# Fitting a minibinder to an ABC transporter ATPase

A surface that mixes leucines and aromatic rings with charged side chains and exposed backbone poses a double problem. A binder must cover the nonpolar groups while replacing the hydrogen bonds that buried polar groups once made with water. The site here was such a surface, on the ATPase component of a bacterial ABC-type multidrug transport system.

Target sequence: MNVVVEAQDLIKDYNGFRAVNGVSFSVAQGEIFGLLGPNGAGKTTTILMLLGMSEPTSGVVRICGYDPTKEPLKVKRITGYLPENVGFYEDLTAKENLLYLAKLNGIKEDVALKKIDEVLATVGLLDVRDKLVGTYSKGMRQRLGLASVLIKDPKLVILDEPTTGIDPEGTEQVLDLIRRMSREMGVSILLSSHLLYQVQQVCDRVGIMFKGKMVAQGSIEDIGRQVLGEREGVMKLTYSFINEEALKKLDGIEGITEKRIANNTIIVKFDETRKLDIVREVVMRGFLPIEVKGKEYSLEEIYIRYFREG

Starting minibinder, 65 residues: MTAEELLEKVKAFVLIQGIMIELLLKDPELFDEAIEFEYKMNGMYGNKKAYDFFKKKMKEWLKEQ

Folding the sequences together gives this model.
Amino acid sequence: MNVVVEAQDLIKDYNGFRAVNGVSFSVAQGEIFGLLGPNGAGKTTTILMLLGMSEPTSGVVRICGYDPTKEPLKVKRITGYLPENVGFYEDLTAKENLLYLAKLNGIKEDVALKKIDEVLATVGLLDVRDKLVGTYSKGMRQRLGLASVLIKDPKLVILDEPTTGIDPEGTEQVLDLIRRMSREMGVSILLSSHLLYQVQQVCDRVGIMFKGKMVAQGSIEDIGRQVLGEREGVMKLTYSFINEEALKKLDGIEGITEKRIANNTIIVKFDETRKLDIVREVVMRGFLPIEVKGKEYSLEEIYIRYFREG
Amino acid sequence: MTAEELLEKVKAFVLIQGIMIELLLKDPELFDEAIEFEYKMNGMYGNKKAYDFFKKKMKEWLKEQ
Repeated sequence: MNVVVEAQDLIKDYNGFRAVNGVSFSVAQGEIFGLLGPNGAGKTTTILMLLGMSEPTSGVVRICGYDPTKEPLKVKRITGYLPENVGFYEDLTAKENLLYLAKLNGIKEDVALKKIDEVLATVGLLDVRDKLVGTYSKGMRQRLGLASVLIKDPKLVILDEPTTGIDPEGTEQVLDLIRRMSREMGVSILLSSHLLYQVQQVCDRVGIMFKGKMVAQGSIEDIGRQVLGEREGVMKLTYSFINEEALKKLDGIEGITEKRIANNTIIVKFDETRKLDIVREVVMRGFLPIEVKGKEYSLEEIYIRYFREG
Repeated sequence: MTAEELLEKVKAFVLIQGIMIELLLKDPELFDEAIEFEYKMNGMYGNKKAYDFFKKKMKEWLKEQ
């Protein structure tokens, strides 16, 4: 209902090259929205227009109702931005780095010191607050980056490639923090990524960008249904024990187009319009699974469909 | 690092971090502290001409924002 980011028909030209070509999307309050696509698809250019750091050639941007071109300080006051390659002063502690940023944002020292402990606790760095940032791993520096954007209590956080170059354990910690910022702190989040699995784990909705255009957007389920097959159903029937002979128990059921076994699971592809008839027939034959799972869309499948040619 | 390179780096820092430009313009002591901090922490030492250039250009740039 409440929209924090509104982008309408954004276009950005650079000397005859159209980097962003009619991009429209919105981010709701408390939502995690992902800009997904290869490098060069227009993700960073779009982010810079949202921040007021690049003026759109045409189109409209509103951040909590403010136009970032006309009212950039109002937008910056309520927005936190973490670029892909943010640096800290490595010869200072985490506490010293954050205190400097708090001071430059007009936060009085006594309030800042309490706030710093809160954000460091949030990102799991409180116990190392007095260690030099130069001793931090890349994953720890990224979590410090998240703490730094949180210090001013933003309504919107924009994250540019927030997990790039981080080991798997550090990546999971960053993704978990992103989820908590939205779910527990109510922060609205826009993140960019080319890493499909990670986007799928944390984003509520995504916009798939290619060559300056947003070619699809919505929840992963919505996009999957539109792209990969609204007429093809998939059903996973898990049993205590089955073998290849168990497939014969599904022979002759109208609507089934493919069936195969993987471990103790039969994977059934079927005409979605016949779903209830198929389920009824499985039940009537007495071949009852211990678990039934429906179709699960993956961003990898969607991405391949859009980018197969090129 | 040259003073020109430092200038561009700190401009980017101000924009990216959403630093309160109005506050820096209104509080000359805070401005002086931030300028000295950025100069020293980026390894710039003892070059008064470079420091004066950096400080002057930063103040001019802030007023243009």

All structures and effects on binding described here were predicted by computer, and none was measured at the bench. Each mutant was built from, and compared with, the best design so far, called the template.

## 1. Q17R

The Q17R mutant scored above the starting design. In binder helix 1, Gln17 had rested against target Leu101 and made a backbone hydrogen bond with Lys152. Arg17 gave up that bond but stayed against Leu101, reached target Phe88, and hydrogen-bonded to the target's Gly87 backbone and Ser148.

Arginine probably suited this spot because its long stem could lie along nonpolar groups while its branched tip bridged separate polar partners. Q17R was carried forward.

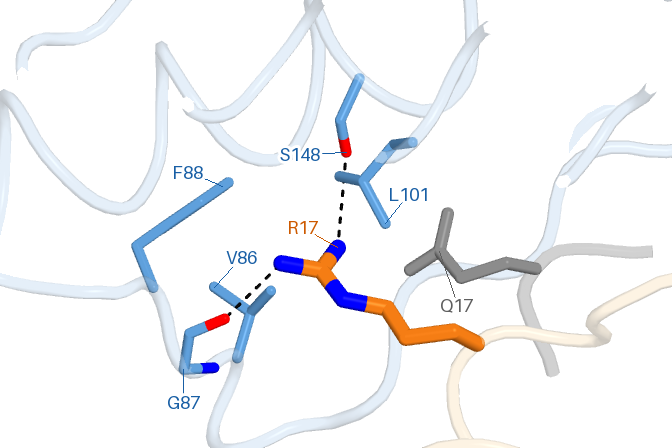
Q17R, with the old side chain in gray, the new one in orange, and target Val86, Gly87, Phe88, Leu101 and Ser148 in blue. Only one of the repeated predictions is pictured each time, with dashes for its possible hydrogen bonds; the discussion ignores those that don't recur across predictions.

## 2. M41E

With M41E, the design scored far below the template. Met41, in binder helix 3, had nestled against target Tyr89 and Leu92. The mutant could not be placed reliably on the target, so its contacts were unknown. A likely cause was the cost of stripping water from a carboxylate at a largely nonpolar patch. Methionine stayed.

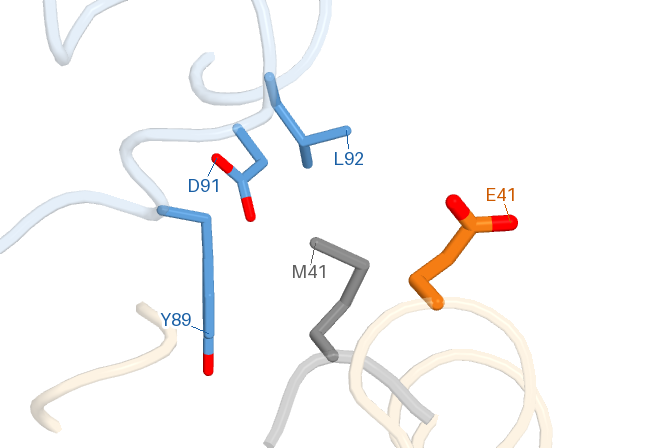
M41E, laid onto the earlier design's pose, with target Tyr89, Asp91 and Leu92.

## 3. L30N

L30N scored far below the template. Leu30, in binder helix 3, had lain against target Lys103 and Leu104, whereas Asn30 hydrogen-bonded to the Lys103 backbone. Elsewhere, binder Met20 gained contact with target Arg77. The new hydrogen bond apparently could not repay the loss of nonpolar cover, and leucine was retained.

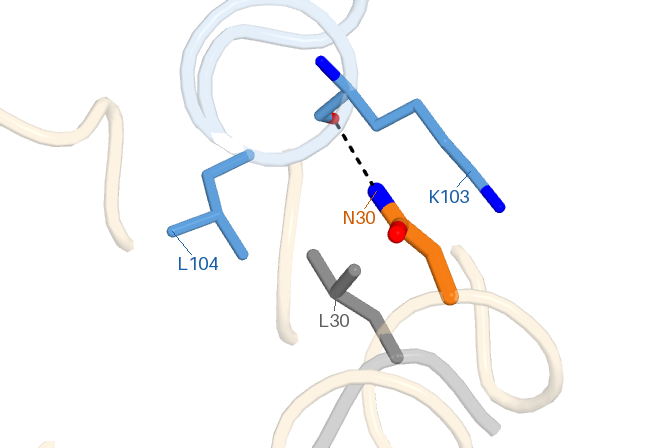
L30N beside target Lys103 and Leu104.

## 4. A34F

The mutation A34F produced a design that scored above the template. Ala34, in binder helix 3, had only grazed target Tyr100 and Leu104. Phe34 settled against Leu104, plausibly filling space that a methyl group had left open. The template now carried Q17R and A34F.

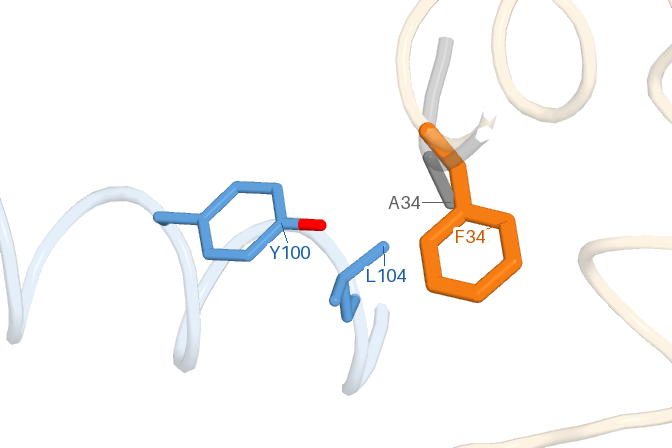
A34F beside target Tyr100 and Leu104.

## 5. M20N

M20N scored above the template. Met20, in the loop after binder helix 1, had touched target Asn105 and shared a backbone-to-backbone hydrogen bond with Leu104. Asn20 preserved both and added a hydrogen bond to target Arg77, while binder Leu15 gained contact with target Met53.

A small amide may have matched these polar neighbors better than methionine did, although the change at Leu15 could also have contributed. M20N joined Q17R and A34F in the template.

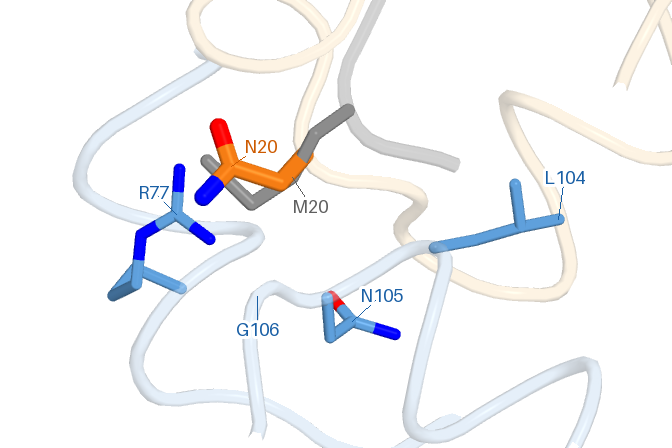
M20N among target Arg77, Leu104, Asn105 and Gly106.

## 6. R17Y

The R17Y mutant scored below the template. Like arginine, binder Tyr17 touched target Leu101 and hydrogen-bonded to the Gly87 backbone, but it exchanged Phe88 for Val86 and lacked the bond to Ser148. Binder Asn20 also lost its bond to target Arg77. A hydroxyl on a rigid ring seemed unable to bridge the partners that arginine had reached, and Arg17 remained.

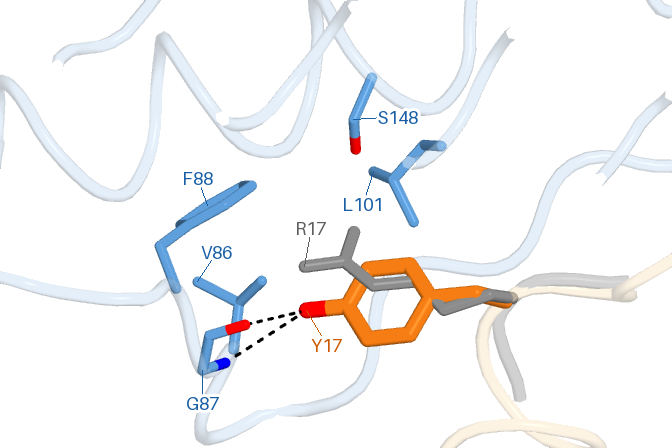
R17Y with target Val86, Gly87, Phe88, Leu101 and Ser148.

## 7. L23F

Carrying L23F, the design scored below the template. Leu23, in binder helix 2, had only brushed the target stretch from Lys103 to Gly106. Phe23 pressed against Asn105 and Gly106, but binder Asn20 lost its hydrogen bonds to target Arg77 and Leu104, and binder Leu15 left target Met53. The ring may have made room for itself by displacing the neighboring binder loop. It was not kept.

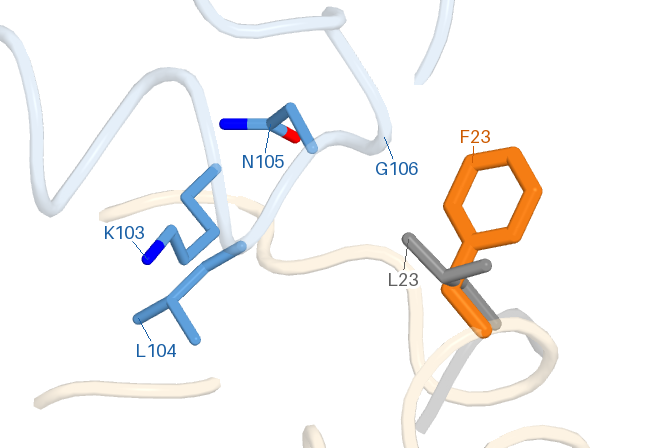
L23F near target Lys103, Leu104, Asn105 and Gly106.

## 8. L23W

L23W also scored below the template. In place of leucine's glancing contacts, binder Trp23 leaned on target Gly106, and binder Asn20 again lost its bonds to target Arg77 and the Leu104 backbone. Backbone hydrogen bonds need close, well-aligned chains, so a bulky indole nearby could plausibly have disturbed them. The template was unchanged.

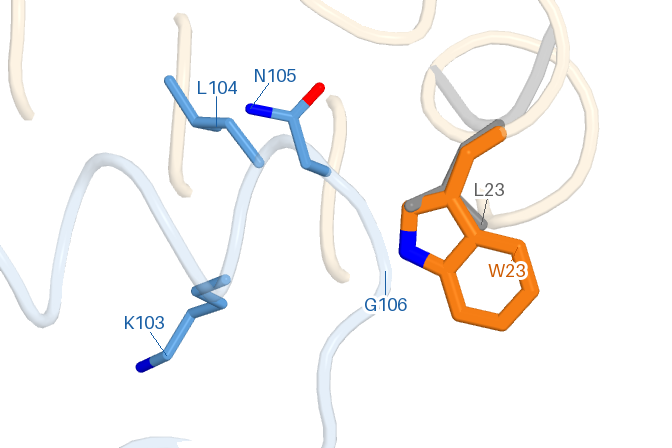
L23W near target Lys103, Leu104, Asn105 and Gly106.

## 9. F37L

The mutant bearing F37L scored below the template. Phe37, in binder helix 3, had spanned target Tyr89, Leu92 and Tyr100. Leu37 reached the tyrosines but not Leu92, and the bond from binder Asn20 to target Arg77 disappeared. Hydrophobic character alone seemed insufficient without the breadth of the ring, and Phe37 stayed.

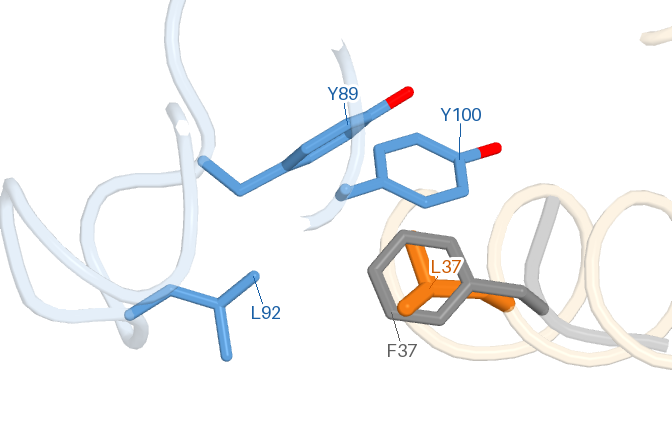
F37L with target Tyr89, Leu92 and Tyr100.

## 10. L23Y

With L23Y, the design scored below the template. Binder Tyr23 lay against target Asn105 and Gly106, which leucine had only skimmed. The losses matched those of L23F: binder Leu15 parted from target Met53, and binder Asn20 lost its bonds to target Arg77 and Leu104. Every aromatic tried here disrupted the same backbone bond, suggesting that bulk was the shared difficulty. Leucine was kept.

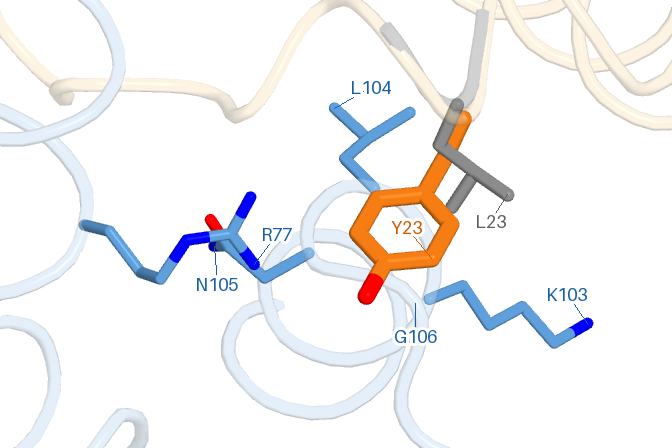
L23Y with target Arg77, Lys103, Leu104, Asn105 and Gly106.

## 11. R17K

R17K scored below the template. Binder Lys17 preserved the positive charge, the contact with target Leu101 and the bond to the Gly87 backbone, but no longer engaged Phe88 or Ser148. The bond between binder Asn20 and target Arg77 was also absent.

Lysine and tyrosine had missed the same partners, which suggested that arginine's shape and spread of hydrogen-bond donors mattered beyond its charge. Arginine held its place.

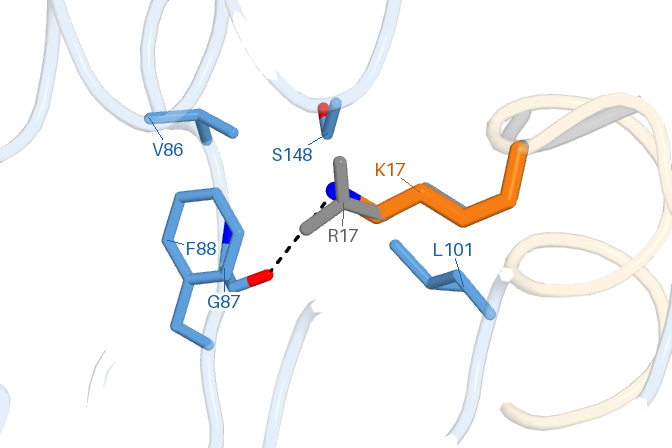
R17K with target Val86, Gly87, Phe88, Leu101 and Ser148.

## 12. F13A

The F13A mutant scored far below the template. Phe13, in binder helix 1, had sat against target Tyr100, Leu101 and Leu104, whereas Ala13 made no consistent contact. Binder Asn20 again lost its bond to target Arg77. Removing the ring probably left a gap over this hydrophobic patch, and the mutation was dropped.

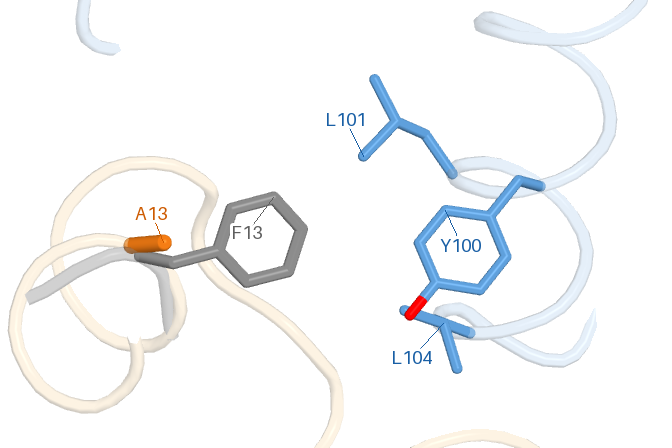
F13A beside target Tyr100, Leu101 and Leu104.

## 13. E33D

E33D scored about level with the template. In binder helix 3, both Glu33 and the shorter Asp33 formed a salt bridge with target Lys103, so either length appeared adequate. Glutamate was retained.

Binder Asn20 lost its bond to target Arg77 here too, without an evident penalty. That loss alone was therefore unlikely to explain the earlier declines.

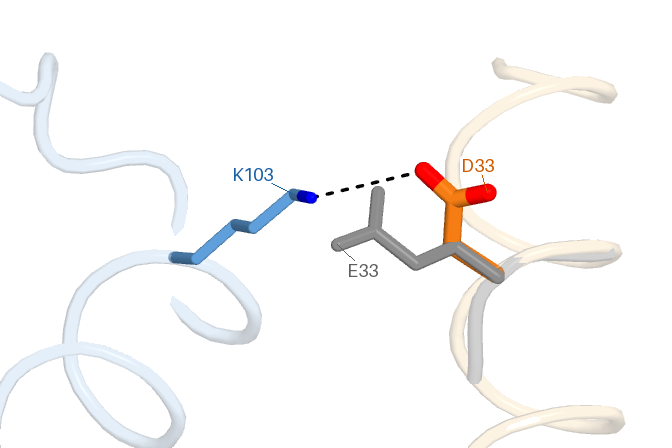
E33D beside target Lys103.

## 14. L24R

The mutation L24R gave a design that scored far below the template. Leu24, in binder helix 2, had made only faint contact with target Leu104, while Arg24 lay against Gly106. Binder Ile21 and Leu23 gained contacts with target Leu104 and Leu73, respectively, and binder Glu22 formed a salt bridge with target Lys76.

In exchange, binder Leu15 left target Met53, and target Leu104 lost both its contact with binder Ile19 and its backbone bond with binder Asn20. The charge may have reseated this segment, though the contacts did not clearly explain so large a drop. Leu24 stayed.

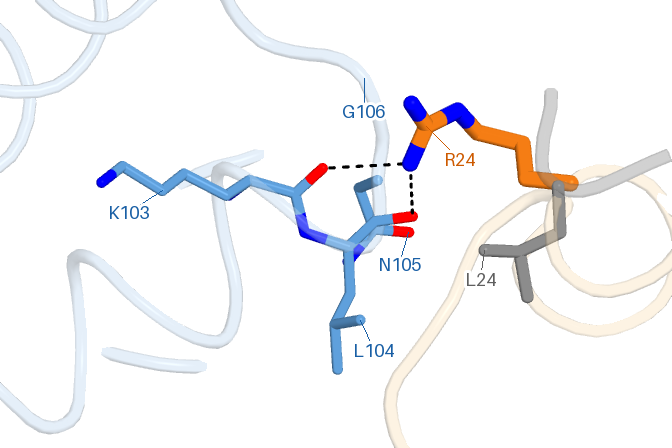
L24R near target Lys103, Leu104, Asn105 and Gly106.

## The final design and what the target asked for

The best design combined Q17R, A34F and M20N. It scored far above the start, and its interface was predicted with confidence.

Final sequence: MTAEELLEKVKAFVLIRGINIELLLKDPELFDEFIEFEYKMNGMYGNKKAYDFFKKKMKEWLKEQ

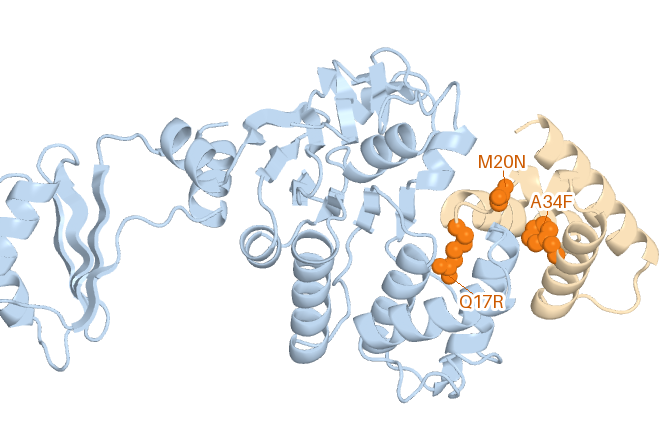
The whole final complex, with the target in pale blue, the binder in pale orange, and the side chains from Q17R, A34F and M20N as orange spheres.

The predictions favored substantial nonpolar side chains over the target's hydrophobic surface. Binder Phe13, Leu30 and Phe34 gathered around target Leu104, while binder Phe37 and Met41 covered target Tyr89 and Leu92.

Among polar residues, they favored arginine at binder position 17, bridging target Gly87 and Ser148, and asparagine at 20, with its backbone bonded to target Leu104. Either acidic side chain served at binder position 33, opposite target Lys103.

They disfavored smaller side chains at binder positions 13 and 37, lysine or tyrosine at 17, aromatic rings at 23, arginine at 24, asparagine at 30 and glutamate at 41. In these models, a new contact tended to help when the existing nonpolar cover and the binder loop's backbone bond survived alongside it.